Designing a minibinder against an XRE family regulator

The target is an XRE family transcriptional regulator from Eubacteriales.

Target sequence: MNSDYDIESTEHLLQELKKIKLNPKALHAFQEQYTPHHSFQSLSDYLNYYIAEHPNLETRKICIDANITPSYGNQIFNGTKKRPGKYKLIPICIAMGMSLTETNRALRLAEAAELDPRNKQDMALIICINEKVRTTYEVNEFLTAAELPPLE

Starting binder, 69 residues: SEEDLDPVERAAVEAARRVLRENGRDASEEAVRRFLRAFRRVVREHPGYSRLSNLYRALYALKRALRAQ

Modelled complex:
Amino acid sequence: MNSDYDIESTEHLLQELKKIKLNPKALHAFQEQYTPHHSFQSLSDYLNYYIAEHPNLETRKICIDANITPSYGNQIFNGTKKRPGKYKLIPICIAMGMSLTETNRALRLAEAAELDPRNKQDMALIICINEKVRTTYEVNEFLTAAELPPLE
Amino acid sequence: SEEDLDPVERAAVEAARRVLRENGRDASEEAVRRFLRAFRRVVREHPGYSRLSNLYRALYALKRALRAQ
């Protein structure tokens, strides 16, 4: 069912790296063993991979649901906009139906801070992600009801 | 010919075969050549995307086309 072989969490990979000695051959051997099928060097490569793995997604609808212009969305998907802000990227990830882990991976590739479960606004966004909310409209309804600032 | 494929194009051929088989189709040489032509066209027409992003975009289009059949 799940054809994604990203079976290694960051925490698991860090534990495996604790076992590696300060030795170039040991590092090389580990890298060969753990060359991930889904290692991405850019946000746009990751997003296009994700869309290809979820072919019901369409970039036009993603932009509508995320409440962004097609022009801005295209800049992200084609790699022109490499570092969209955290709160600009999160609505896109939500519109794509990403999990929390997948969203945080996108944030890391954008060189943005991950969702912080100790931040009150991020708590609400994590809940939206876990509840599979898909549109910025619905996110903002929840934020406003919780007396938090809406996304823009 | 496959001898003239660079490593990315070889990966594209392998990925296309997987997608065809996963969707209950014959991974014939004709179908694979058609995909490779489409991939090369997407790369040429969209040079702002990386080759890897364009591979994913071509695979997306293939998957969508297979669903419409």
């Amino acid at each position: 069912m799940n054809s994604d072989y990203d079976i290694e969490s960051t925490e698991h990979l860090l534990q495996e790296l604790k076992k590696i000695k300060l030795n170039p051959k040991a590092l090389h051997a580990f890298q060969e063993q753990y060359t991930p099928h889904h290692s991405f060097q850019s946000l746009s490569d990751y997003l296009n991979y994700y869309i290809a793995e979820h072919p019901n997604l369409e970039t036009r609808k993603i932009c509508i649901d995320a409440n962004i212009t097609p022009s801005y969305g295209n800049q992200i998907f084609n790699g022109t906009k490499k570092r969209p802000g955290k709160y600009k990227l999160i609505p896109i990830c939500i519109a794509m139906g990403m999990s929390l882990t997948e969203t945080n991976r996108a944030l890391r590739l954008a060189e943005a801070a991950e969702l912080d479960p100790r931040n009150k606004q991020d708590m609400a966004l994590i809940i939206c992600i876990n509840e599979k909310v898909r549109t910025t409209y619905e996110v903002n309804e929840f934020l406003t009801a919780a007396e938090l600032p809406p996304l823009e | 010919s496959e001898e003239d494929l660079d490593p990315v194009e070889r990966a594209a051929v392998e990925a296309a075969r997987r997608v065809l088989r996963e969707n209950g189709r014959d991974a014939s040489e004709e179908a694979v050549r058609r995909f490779l032509r489409a991939f090369r066209r997407v790369v040429r027409e969209h040079p702002g995307y990386s080759r890897l992003s364009n591979l994913y975009r071509a695979l997306y289009a293939l998957k969508r086309a297979l669903r419409a059949q």

The target's site comprises helical residues Ser44, Asp45, Asn48, Tyr49, Ile51, Ala52, Glu53, Asn74, Phe77 and Asn78, with loop residues Phe40 and Pro55 through Glu58. All structures and binding outcomes here are computed, not measured. Mutations are always in the binder, and each variant is built on the running best.

1. Problem: Is the binder worse after L52R, in helix 3? Solution: Yes, it is predicted to bind far worse. Leu52 packs against the target's Asp45. Arginine might seem a natural partner for that acid, but the variant finds no reliable pose, suggesting that this spot suits a shorter, nonpolar side chain.

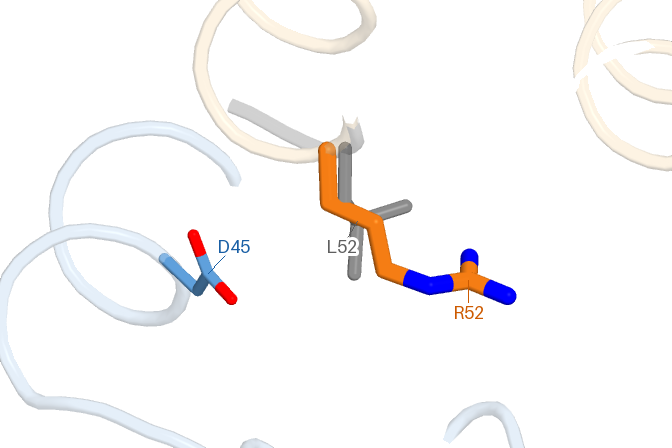
L52R beside target Asp45, with the old side chain gray, the new one orange and target residues blue. Dashes in these pictures mark polar contacts in a single prediction; only those that persist from model to model count as bonds in the text.

2. Problem: Should Y60A, in helix 3, be avoided? Solution: Not necessarily; it is predicted to be about neutral. Tyr60 lies against the target's Ile51, Ala52 and Pro55 and hydrogen-bonds to its Leu57 backbone. Alanine reaches only Ala52, and binder Arg64 loses its salt bridge to target Glu58. These losses have surprisingly little effect, and the starting design stays.

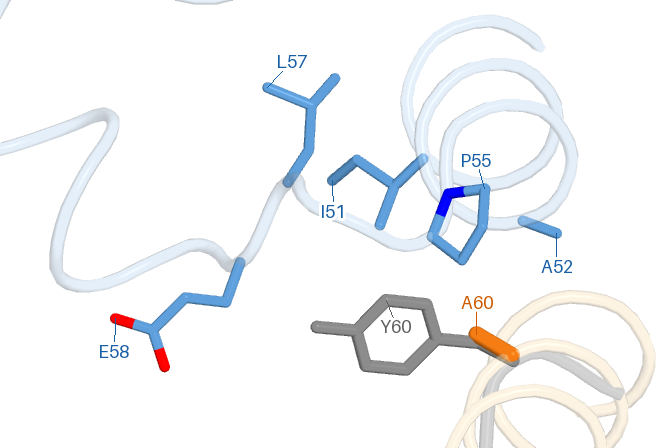
Y60A with target Ile51, Ala52, Pro55, Leu57 and Glu58.

3. Problem: True or false: R57M, in helix 3, changes binding very little. Solution: False; predicted binding deteriorates sharply. Arg57 rests against target Asn48, and with methionine no convincing complex forms. That contact alone hardly explains the drop; arginine's charge or polarity may matter.

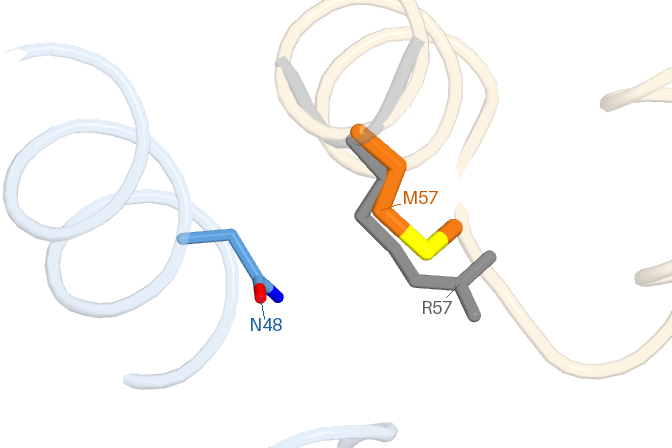
R57M beside target Asn48.

4. Problem: Would a Y56W variant, altered in helix 3, beat the running best? Solution: Probably not; it is expected to fall far short. Tyr56 nestles against the target's Phe40, Asn48 and Tyr49. Tryptophan leaves the binding pose uncertain, perhaps because its double ring is too large for that space.

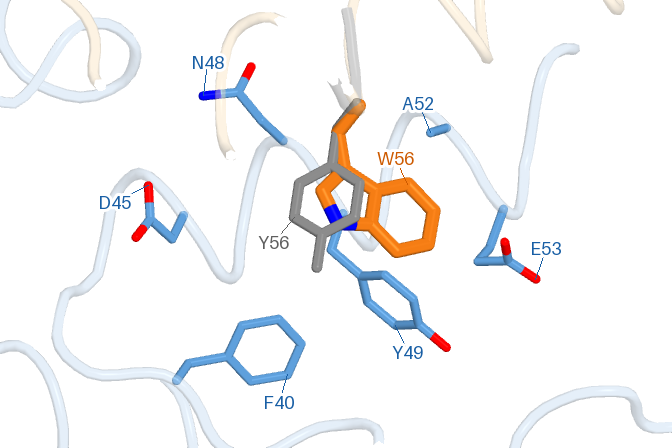
Y56W laid onto the earlier pose, near target Phe40, Asn48 and Tyr49.

5. Problem: Could you say whether the loop mutation H46A is favourable? Solution: Yes, it is predicted to be, and it joins the running best. Neither histidine nor alanine touches the target consistently, so any benefit is probably indirect, perhaps through loop shape. Binder Arg57 also stops packing on target Asn48, so that contact appears dispensable.

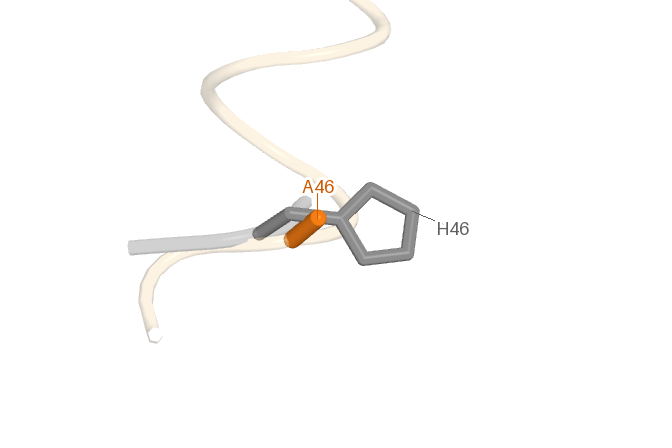
H46A, with no target residue close enough to draw.

6. Problem: Does A61Q, in helix 3, make the binder worse? Solution: No, it is predicted to bind better, and the mutation is kept. Neither residue makes a lasting target contact. Glutamine adds polarity and suits helices, but the contacts do not explain the gain.

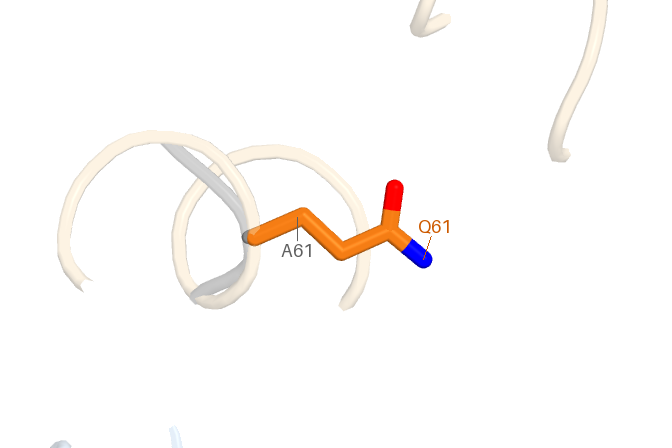
A61Q, with no target residue nearby.

7. Problem: Should A12V, in helix 1, be avoided? Solution: Yes, predicted binding drops steeply. Both residues stay off the target. Valine branches close to the backbone and favors helices less than alanine does, so it may disturb the binder's own fold.

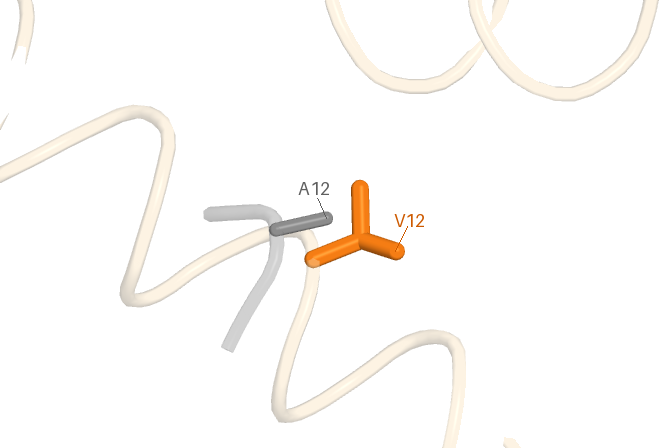
A12V, with no target residue in range.

8. Problem: True or false: A11L+R67A, in helices 1 and 3, changes binding very little. Solution: False; predicted binding improves, and both mutations are carried forward. Position 11 makes no steady target contact either way. Alanine gives up Arg67's packing on target Pro55, and binder Arg64 stops packing there too. Those contacts seem expendable, but neither mutation can be credited alone.

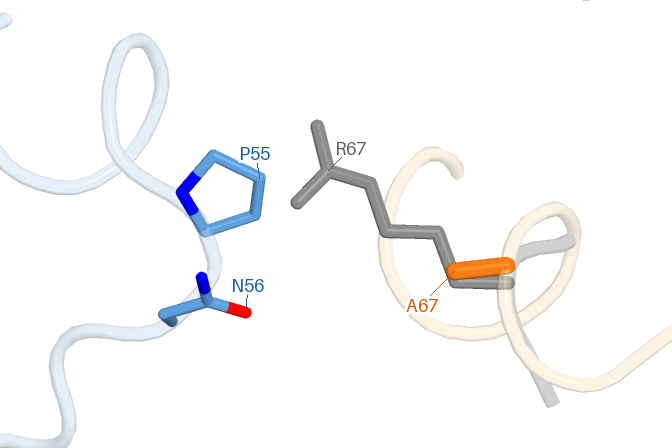
R67A near target Pro55 and Asn56.

9. Problem: Would L52F+Y56W, both in helix 3, beat the running best? Solution: Probably not; the prediction is far poorer. Larger side chains replace Leu52, against target Asp45, and Tyr56, against target Phe40, Asn48 and Tyr49. No dependable pose emerges. Y56W has already had this effect alone, so phenylalanine's part is unknown.

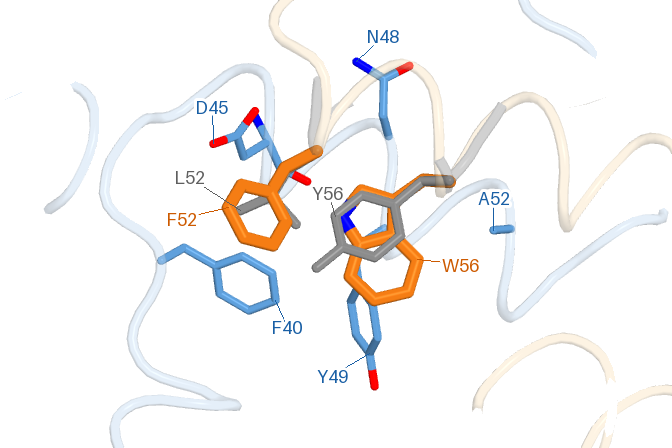
L52F+Y56W laid onto the earlier pose, near target Phe40, Asp45, Asn48 and Tyr49.

10. Problem: Is the loop mutation R25G a favourable change? Solution: No, it is predicted to be strongly unfavourable. Neither residue holds on to the target, yet binder Ser53 loses a hydrogen bond that the running best makes to the target's Ser44 backbone. Glycine's flexibility may loosen the fold and shift the binding face.

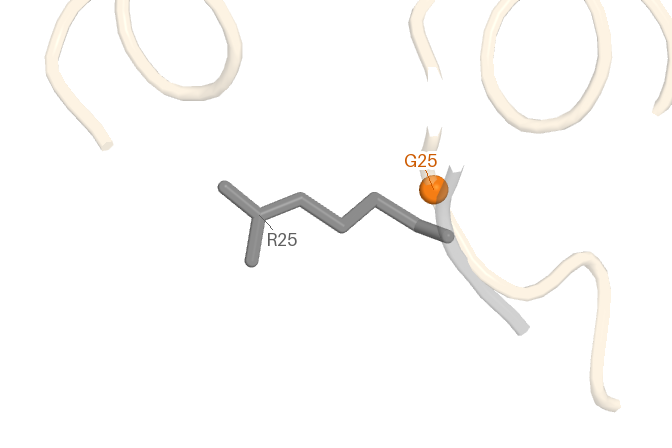
R25G, with no target residue close by.

11. Problem: Is the binder worse after Y49F+R64E, in a loop and helix 3? Solution: Yes, much worse in the prediction. Binder Tyr49 packs on target Phe77 and Asn78 and by now hydrogen-bonds to Asn74; phenylalanine lacks its hydroxyl. Arg64 bonds to the target's Pro55 backbone and pairs with Glu58, which glutamate would likely repel. Either change could explain why the pose becomes unreliable.

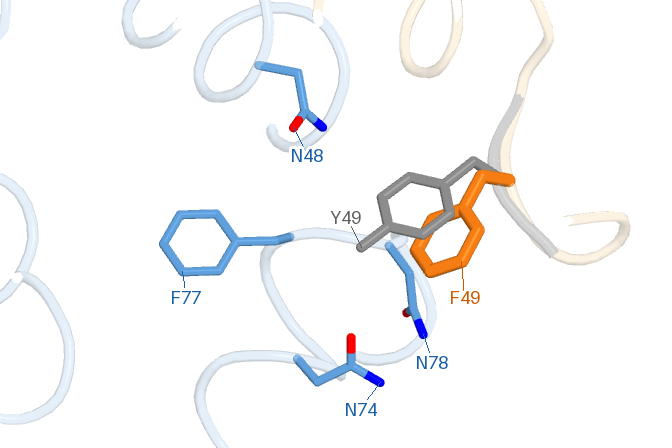
Y49F laid onto the earlier pose, near target Asn74, Phe77 and Asn78.

12. Problem: Should Y60L, in helix 3, be avoided? Solution: Yes, computed binding falls heavily. Leucine keeps target Ala52 and Pro55 but loses Ile51 and the Leu57 backbone bond. Binder Arg64 takes over that bond while releasing target Glu58, and binder Tyr49 leaves target Phe77. Since alanine was tolerated in the starting design, this wider rearrangement may matter more than the missing ring.

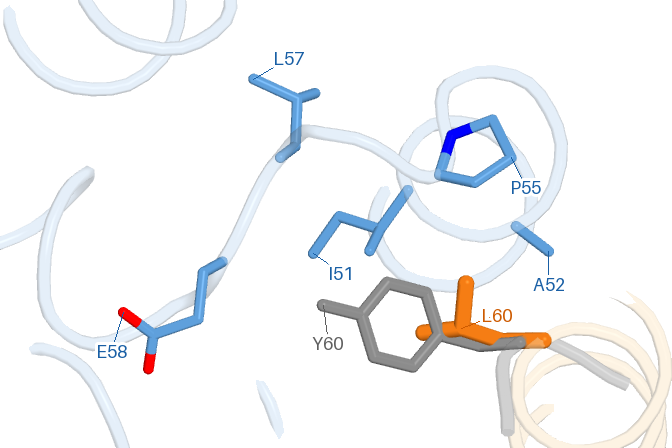
Y60L with target Ile51, Ala52, Pro55, Leu57 and Glu58.

13. Problem: True or false: Y49M+Y60L, in a loop and helix 3, changes binding very little. Solution: False; modelled binding deteriorates greatly. The binder loses the tyrosine facing target Asn74, Phe77 and Asn78 and the one facing Ile51, Ala52 and Pro55, and no credible pose remains. Y60L is damaging by itself, so methionine's share is unclear.

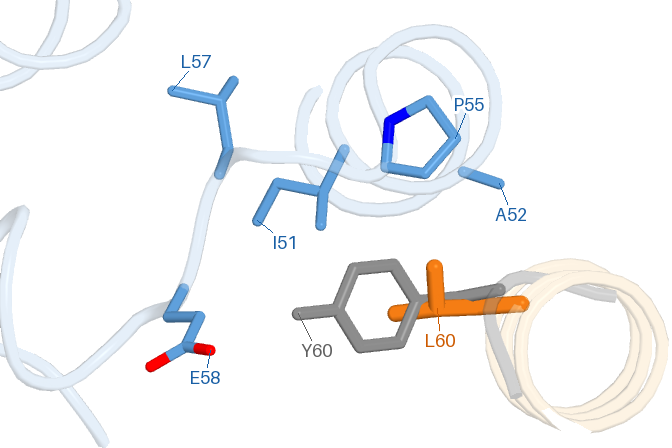
Y60L from the paired variant, near target Ile51, Ala52 and Pro55.

14. Problem: Would Y60R, in helix 3, beat the running best? Solution: Probably not; it is expected to trail badly. Arginine retains tyrosine's packing on target Ile51, Ala52 and Pro55 and its Leu57 backbone bond, and adds a bond to the Pro55 backbone. Binder Arg57 also returns to target Asn48. The contacts do not explain the loss, though a charge may sit poorly on this nonpolar patch.

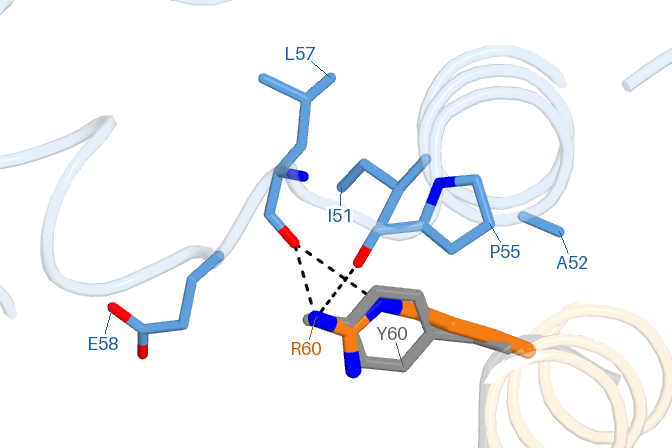
Y60R with target Ile51, Ala52, Pro55 and Leu57.

15. Problem: Is Y56L+K63F, both in helix 3, favourable? Solution: No, it is predicted to be very unfavourable. Leucine removes the ring lying against target Phe40, Asn48 and Tyr49. Phenylalanine cannot reproduce Lys63's salt bridge to target Glu53 or its bond to the Ala52 backbone, whatever packing it offers Pro55. The variant has no trustworthy pose, and either mutation could be responsible.

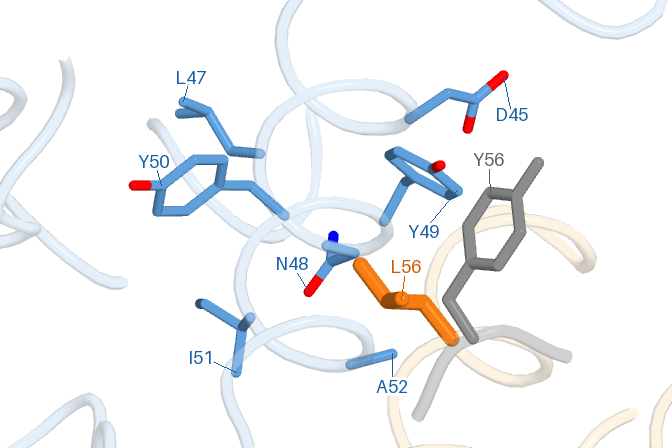
Y56L laid onto the earlier pose, near target Asn48 and Tyr49.

16. Problem: Is the binder worse after A58L+Y60A, both in helix 3? Solution: Yes, it is predicted to bind far worse. Position 58 stays off the target, and Ala60 touches only target Ala52. Binder Tyr56 loses target Phe40, while Arg64 gains packing on target Pro55 but loses Glu58. Y60A was neutral earlier, which casts suspicion on Leu58, but the running best has changed since then.

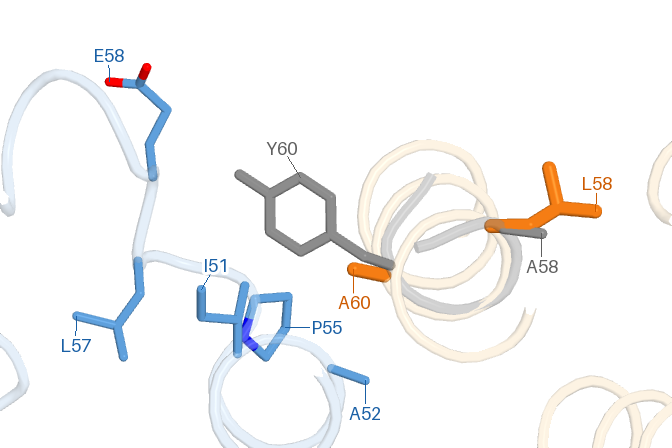
A58L+Y60A with target Ile51, Ala52, Pro55, Leu57 and Glu58.

The overall best is variant 8, carrying A11L+H46A+A61Q+R67A. It is predicted to bind far better than the start, with a confidently modelled interface.

Final binder: SEEDLDPVERLAVEAARRVLRENGRDASEEAVRRFLRAFRRVVREAPGYSRLSNLYRALYQLKRALAAQ

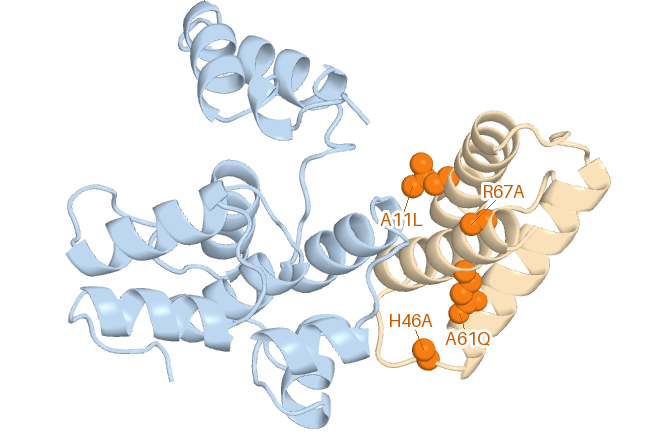
The final complex, with the target pale blue, the binder pale orange and mutated side chains as orange spheres.

What does this target want? The predictions favor keeping the face formed by binder helix 3 and the preceding loop. Tyr49 supplies a ring for target Phe77 and Asn78 and a hydrogen bond to Asn74. Small, polar Ser50 and Ser53 bond to target Asp45, with Ser53 also reaching Ser44 and Asn48. Nonpolar Leu52 rests on target Asp45, and aromatic Tyr56 fits against target Phe40, Asn48 and Tyr49. Tyr60 covers target Ile51, Ala52 and Pro55, although alanine was tolerated early on. Positive Lys63 and Arg64 pair with target Glu53 and Glu58. Of these binder positions, 50 and 53 were never varied, and 49, 63 and 64 only alongside other mutations.

The predictions disfavor arginine at binder position 52, tryptophan at 56, methionine at 57, and leucine or arginine at 60. Away from the interface, they disfavor valine at 12 and glycine at 25. The predicted gains come from changes at the edge of the binding face or away from it, and none of the new side chains makes a steady target contact.